Side-chain replacements in a minibinder against ribosomal protein uS15

The site on the small ribosomal subunit protein uS15 posed a mixed chemical problem. Leucines and isoleucines lay exposed on a mostly helical surface, with lysines and arginines close around them, so a binder had to cover nonpolar side chains while accommodating their charged neighbors. The structures and outcomes described here were all computed, and none came from an assay.

Target sequence: MSLDTAEKQKLIENHQVHPTDTGSAEVQVAMLSKRISKLSDHLQGNIHDFASRQGLLKMIGKRKRLLSYLKDKNVQKYQELVKKIGIRG

Starting binder, 69 residues: QSLEGLSLEERIRVLNQRAIARLIARLDRLFDEAIENGSTDSAQQRIIDELEEDFRRFEAANAAEIAAQ

In silico complex, binder last:
């Protein structure tokens, strides 16, 4: 299940993209986090939805790679993002 | 959240939530280790495939246990 346009715009506004190396990664992590949450809720009632479950696991992996990139580039921004989104990085 | 007094459908939903949470936590730990070792997308896909296989076996065993009650 993908995010709709309104949800994408809200996430972009909330994370204030700047012209830096890390701004795109921050937005992507926020978007993935929202998608992961929505898909996890979906699976509570639809556990046998294999395609959605595969998508969930892949999104978690992509988010992990982006967080690792952000941590390497700017530890302070990484820490702020983890706190803001509520993940344990 | 206690399973006591829940209908079969409610118990299944709670167990599904727990199974998904456990799957995510396991993936998260394995991904942290793989990233430390310079993982690639194909290495990450192999980890996902292995966890999915384990999850399917767990899910099938759990469903059989519930049906036997």

The binder met the site with two helices. Its I20, L23, I24 and L27 in the first helix, and I48 and F55 in the second, covered a patch formed by target L43, I47, L56, L57 and I60. Around that patch, its acidic residues paired with target R53, K64 and R65.

Trial 1 made the replacement F58V in the second helix. If tested, it was expected to come out ahead of the starting design. Neither side chain held a steady contact with the target, although binder F31 gained packing against target I60 and binder R56 drew back from target F50. The benefit may have come indirectly, through how the helices settled. F58V was carried forward in the running best.

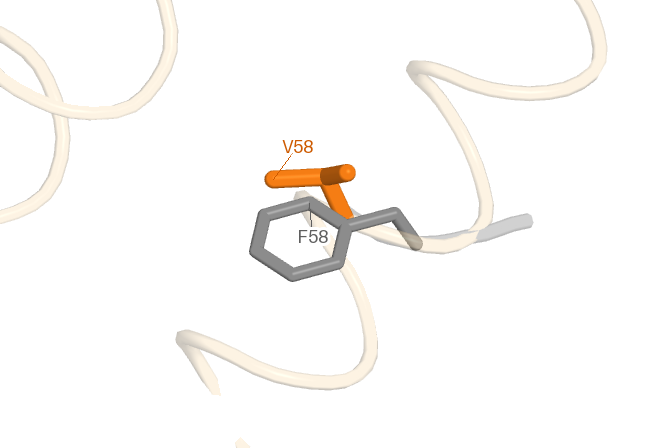
The F58V replacement, with the old side chain gray and the new one orange; target residues, blue in these close-ups, were too distant to draw here. The close-ups each come from a single predicted structure, whose polar contacts are dashed; the text follows the consensus of the predictions, so the two can differ.

With R13K in trial 2, the binder's predicted hold on the target was essentially unchanged. The arginine, in the first helix, had rested against target Q44, whereas the lysine found no lasting partner. That contact seemed to be worth little, and R13 stayed.

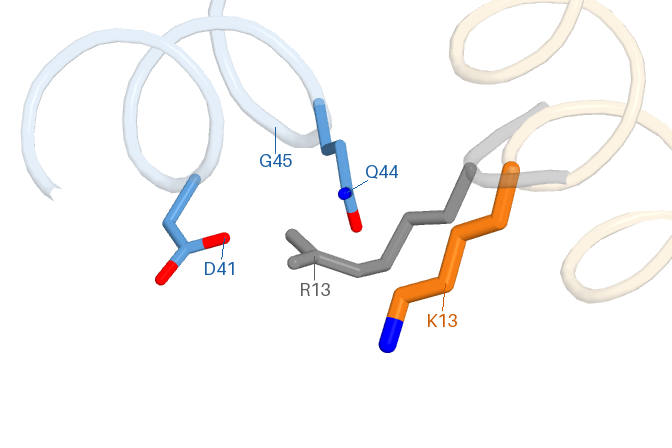
Binder R13K beside target D41, Q44 and G45.

Trial 3, F55Q, was a large step backward from the running best in predicted binding. The phenylalanine had reached from the second helix to target I47 and R53, and with glutamine the binder could not be placed reliably. An aromatic ring can cover both an isoleucine and the hydrocarbon stem of an arginine, a job the smaller, polar amide probably could not do.

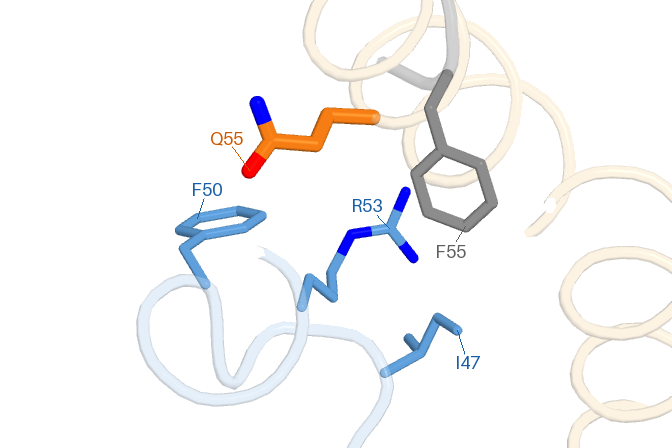
Binder F55Q with target I47, F50 and R53.

Trial 4 combined I20Y and R29I in the first helix, and modelled binding afterward was about the same. Binder I20 had touched target L43 and I47; the tyrosine kept I47 and exchanged L43 for target R53. Binder N16 lost its contacts with target Q44 and I47, while position 29 had no steady partner in either form. The new packing may have offset the losses, but neither replacement was kept.

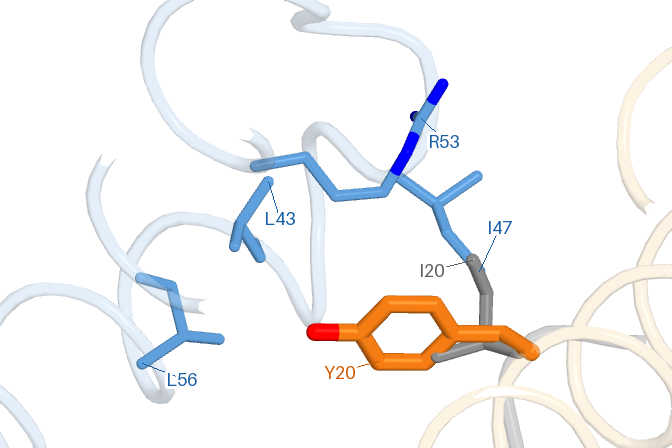
Binder I20Y with target L43, I47, R53 and L56, the old binder laid onto the new pose.

In trial 5, A25V and D32I together reduced predicted affinity. Both lay in the first helix, where position 25 made no stable contact before or after. Binder D32 had formed a salt bridge with target K64, but the isoleucine lay against target V82 and I87 in a shifted pose. Binder D28 picked up target R63, while binder L23 and I24 lost contacts with the central patch. Trading a charge pair for nonpolar surface plausibly drew the binder out of register, though D32I was not tested alone.

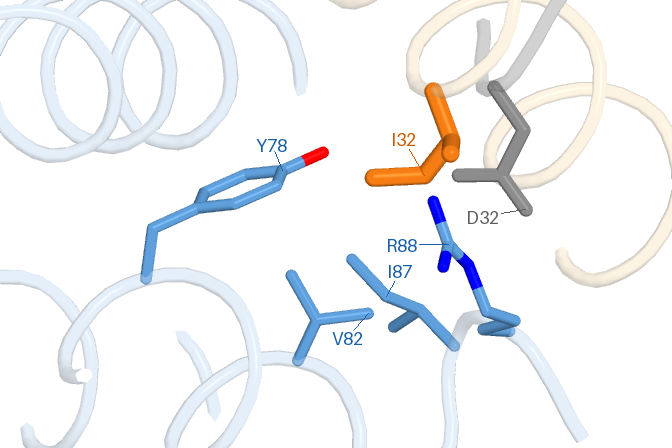
Binder D32I with target Y78, V82, I87 and R88, the old binder laid onto the new pose.

Trial 6 introduced D41I in the binder's second helix, which would be expected to fall behind the running best in an experiment. The aspartate had made a salt bridge with target R65, and the isoleucine merely leaned on the same arginine. This suggested that complementing the charge mattered more here than touching the side chain.

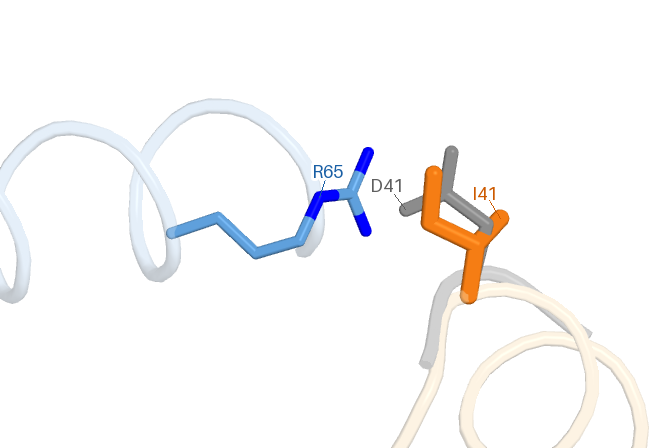
Binder D41I next to target R65.

With N16G and D28H in trial 7, the computed hold on the target loosened sharply. In the first helix, N16 had hydrogen-bonded to the backbone of target Q44 and touched target I47, and D28 had paired with target K64. The variant had no dependable bound arrangement. Glycine removes the amide and tends to destabilize a helix, and histidine removes the negative charge, so either or both could have been responsible.

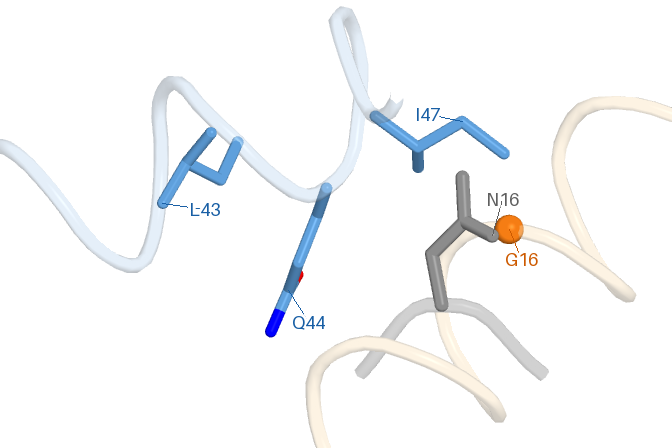
Binder N16G with target L43, Q44 and I47.

In terms of predicted binding, R56W in trial 8 was a step backward. This second-helix arginine only grazed target F50, and the tryptophan did no more, so the two aromatic rings never packed closely. Binder I24 also lost contact with target L56. The contacts at the replaced position did not explain the decline.

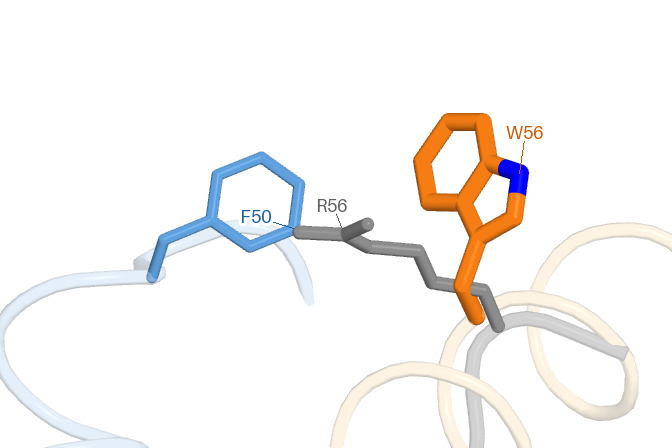
Binder R56W near target F50.

Modelled binding after Q45E, in trial 9, was weaker. The second-helix glutamine had brushed target Q54 and K58, but the glutamate held no steady contact despite the nearby lysine. Packing of binder I24 on target L56 and binder F31 on target I60 also disappeared. Simply adding an acid near a basic residue was apparently not enough to form a salt bridge.

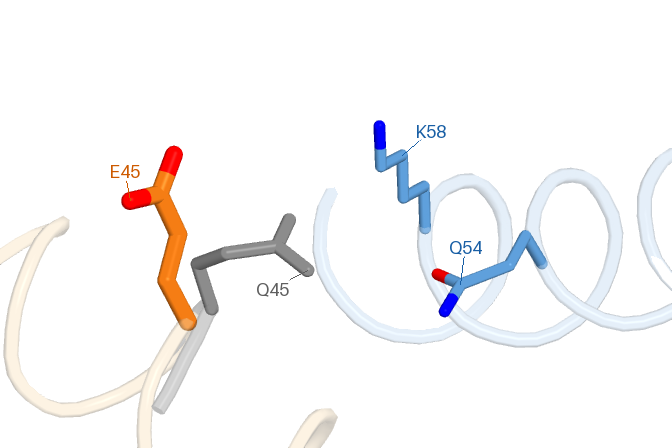
Binder Q45E with target Q54 and K58.

Trial 10 paired I35W with E52R, and the two lowered computed affinity. In the first helix, position 35 moved its packing from target K64 to R65. In the second, E52 had lain against target F50 and formed a salt bridge with target R53, whereas the arginine scarcely reached target Q54. Binder L23 and I24 lost contacts as well. Reversing the charge beside target R53 was a likely cost, but it could not be separated from the tryptophan's effect.

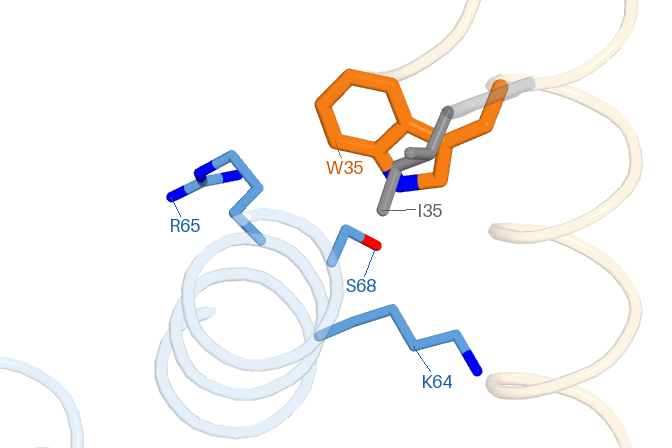
Binder I35W with target K64, R65 and S68.

Trial 11 made I20Q, predicted to finish far behind the running best if tested. The isoleucine had sat on target L43 and I47, and with glutamine no credible pose emerged. Since tyrosine had been tolerated here alongside R29I, the position seemed to need a substantial nonpolar surface more than one exact shape.

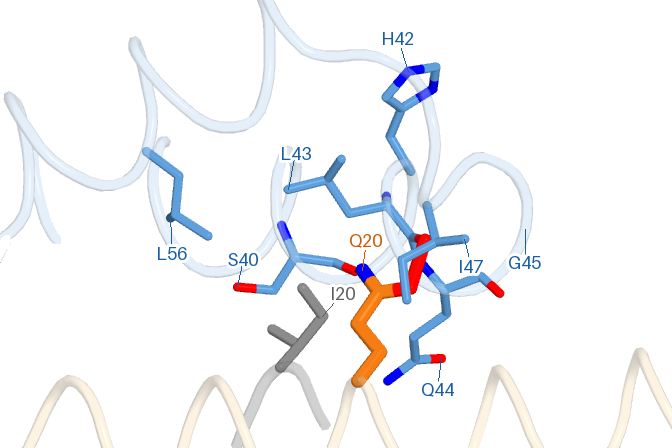
Binder I20Q among target residues including L43, Q44, I47 and L56.

With L27A in trial 12, the modelled hold on the target tightened greatly. The first-helix leucine had contacted target L57 and I60, and alanine kept only I60. Binder L51 now covered target L57, binder I20 reached target Q44, and binder E52 hydrogen-bonded to target Q54, although binder E59 lost its salt bridge with target R53. The leucine may have propped the surfaces apart, with a methyl group letting both helices seat better. L27A joined F58V in the running best.

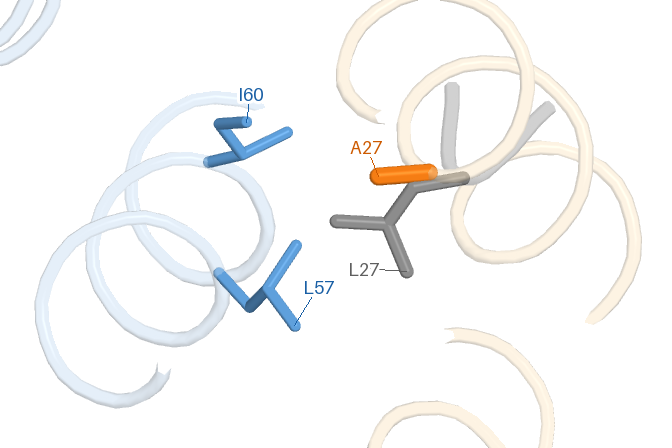
Binder L27A with target L57 and I60.

Trial 13, F55P, was a major setback for predicted binding. Proline kept none of the ring's packing on target I47 and R53, and binder E52 stopped packing against target F50 and R53. New contacts from binder R13 and Q44 did not compensate. Proline probably disturbed the helix, but the similar result with glutamine pointed to loss of the ring as a shared cause.

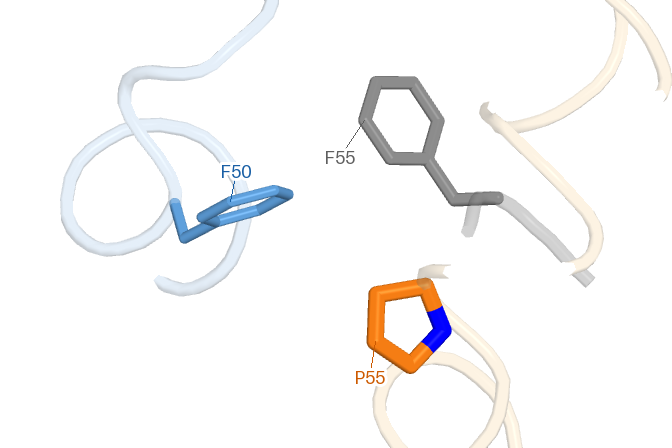
Binder F55P near target F50, the old binder laid onto the new pose.

Computed binding after the binder replacement Q44E, in trial 14, was about the same. This second-helix glutamine had hydrogen-bonded to target R65, and glutamate turned that into a salt bridge. The added attraction may have been balanced by the cost of stripping water from a charged group. The glutamine was retained.

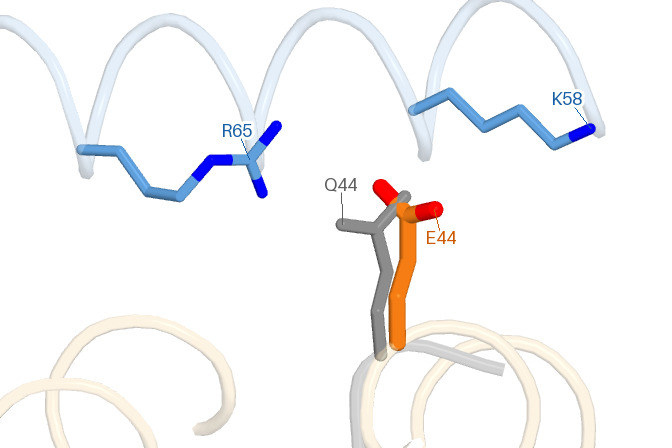
Binder Q44E with target K58 and R65.

In trial 15, I35W and I48A reduced expected affinity. Binder I35 had by now been touching target K64, R65 and S68; tryptophan gave up K64 and added a hydrogen bond to S68. In the second helix, I48 had lain across target L57 and K58, while alanine hardly reached L57. Lost packing there was a reasonable explanation, but both trials containing I35W had declined and neither isolated it.

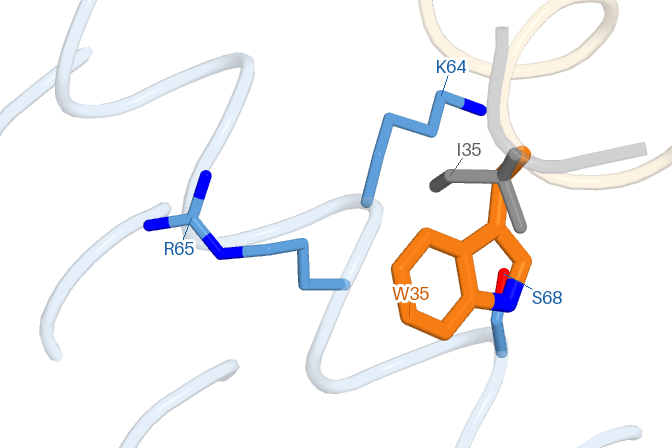
Binder I35W, in the variant also carrying I48A, with target K64, R65 and S68.

Trial 16 brought Q17K and D28E into the first helix, a pair expected to come out ahead of the running best if tested. Position 17 rested on target Q44 before and after. The glutamate still lay against target K64 but made its salt bridge with target R63, perhaps through the reach of its extra methylene. Binder F55 gained target L43 and L57, and binder R13 gained target Q44, while binder L23 lost target R53 and L57 and binder N16 lost target I47. Neither replacement could be credited alone, and both were carried forward.

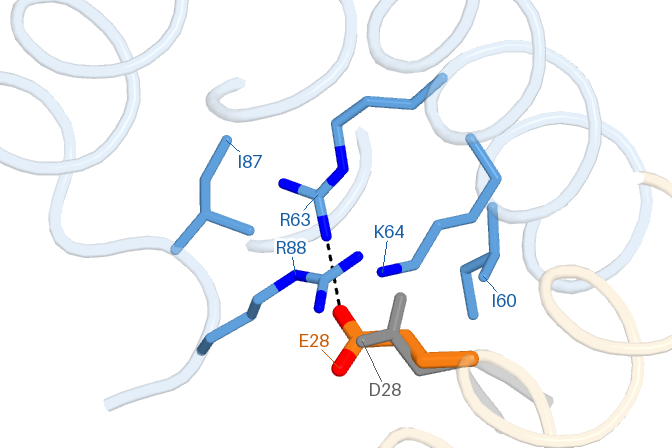
Binder D28E with target I60, R63, K64, I87 and R88.

With I66E in trial 17, the predicted hold was effectively unchanged. This position, near the end of the second helix, did not engage the target with either side chain, which probably explained its indifference to charge. The replacement was not kept.

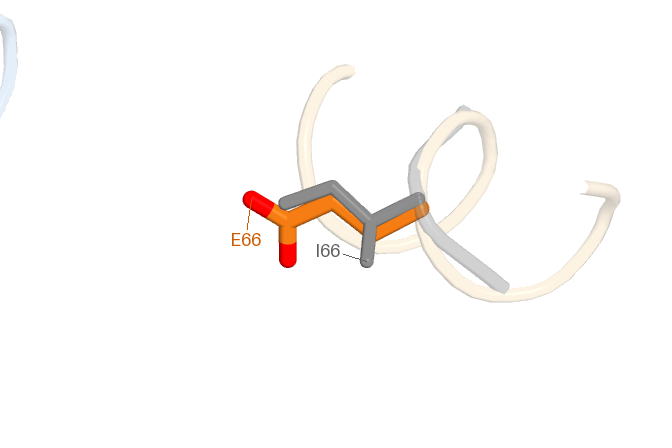
Binder I66E, with no target residue close enough to draw.

The best design overall carried Q17K, L27A, D28E and F58V. Its predicted binding was far better than that of the start, and its interface was modelled with confidence.

Final sequence: QSLEGLSLEERIRVLNKRAIARLIARAERLFDEAIENGSTDSAQQRIIDELEEDFRRVEAANAAEIAAQ

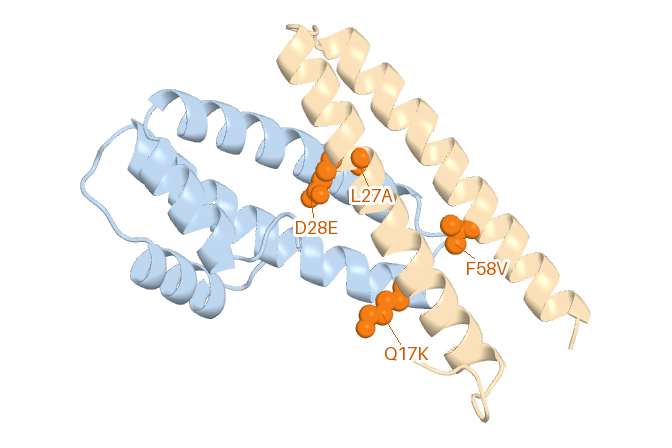
The whole final complex, with the target pale blue, the binder pale orange and the side chains that differ from the start as orange spheres.

The predictions favored a nonpolar center carried by binder positions 20 and 55, with a sizable hydrophobic residue at 20 and phenylalanine at 55, both over target L43 and I47. They favored alanine over leucine at binder 27, facing target I60, and valine over phenylalanine at binder 58, which touched target I47 in the final model. Binder I24, F31, I35, I48 and L51 completed the packing, although none was varied alone.

Around that center, the predictions favored acids placed to reach a specific partner: binder E28 with target R63, binder D32 with target K64, and binder E52 and E59 with target R53. Support for these came from paired replacements or from contacts alone. Near target R65, aspartate was preferred to isoleucine at binder 41, and glutamine or glutamate served equally at binder 44. The changes to avoid were glutamine at binder 20 or 55, proline at 55, glutamate at 45 and tryptophan at 56. Less certainly, the predictions also argued against removing the acids at binder 28, 32 and 52, and against glycine at 16, tryptophan at 35 or alanine at 48.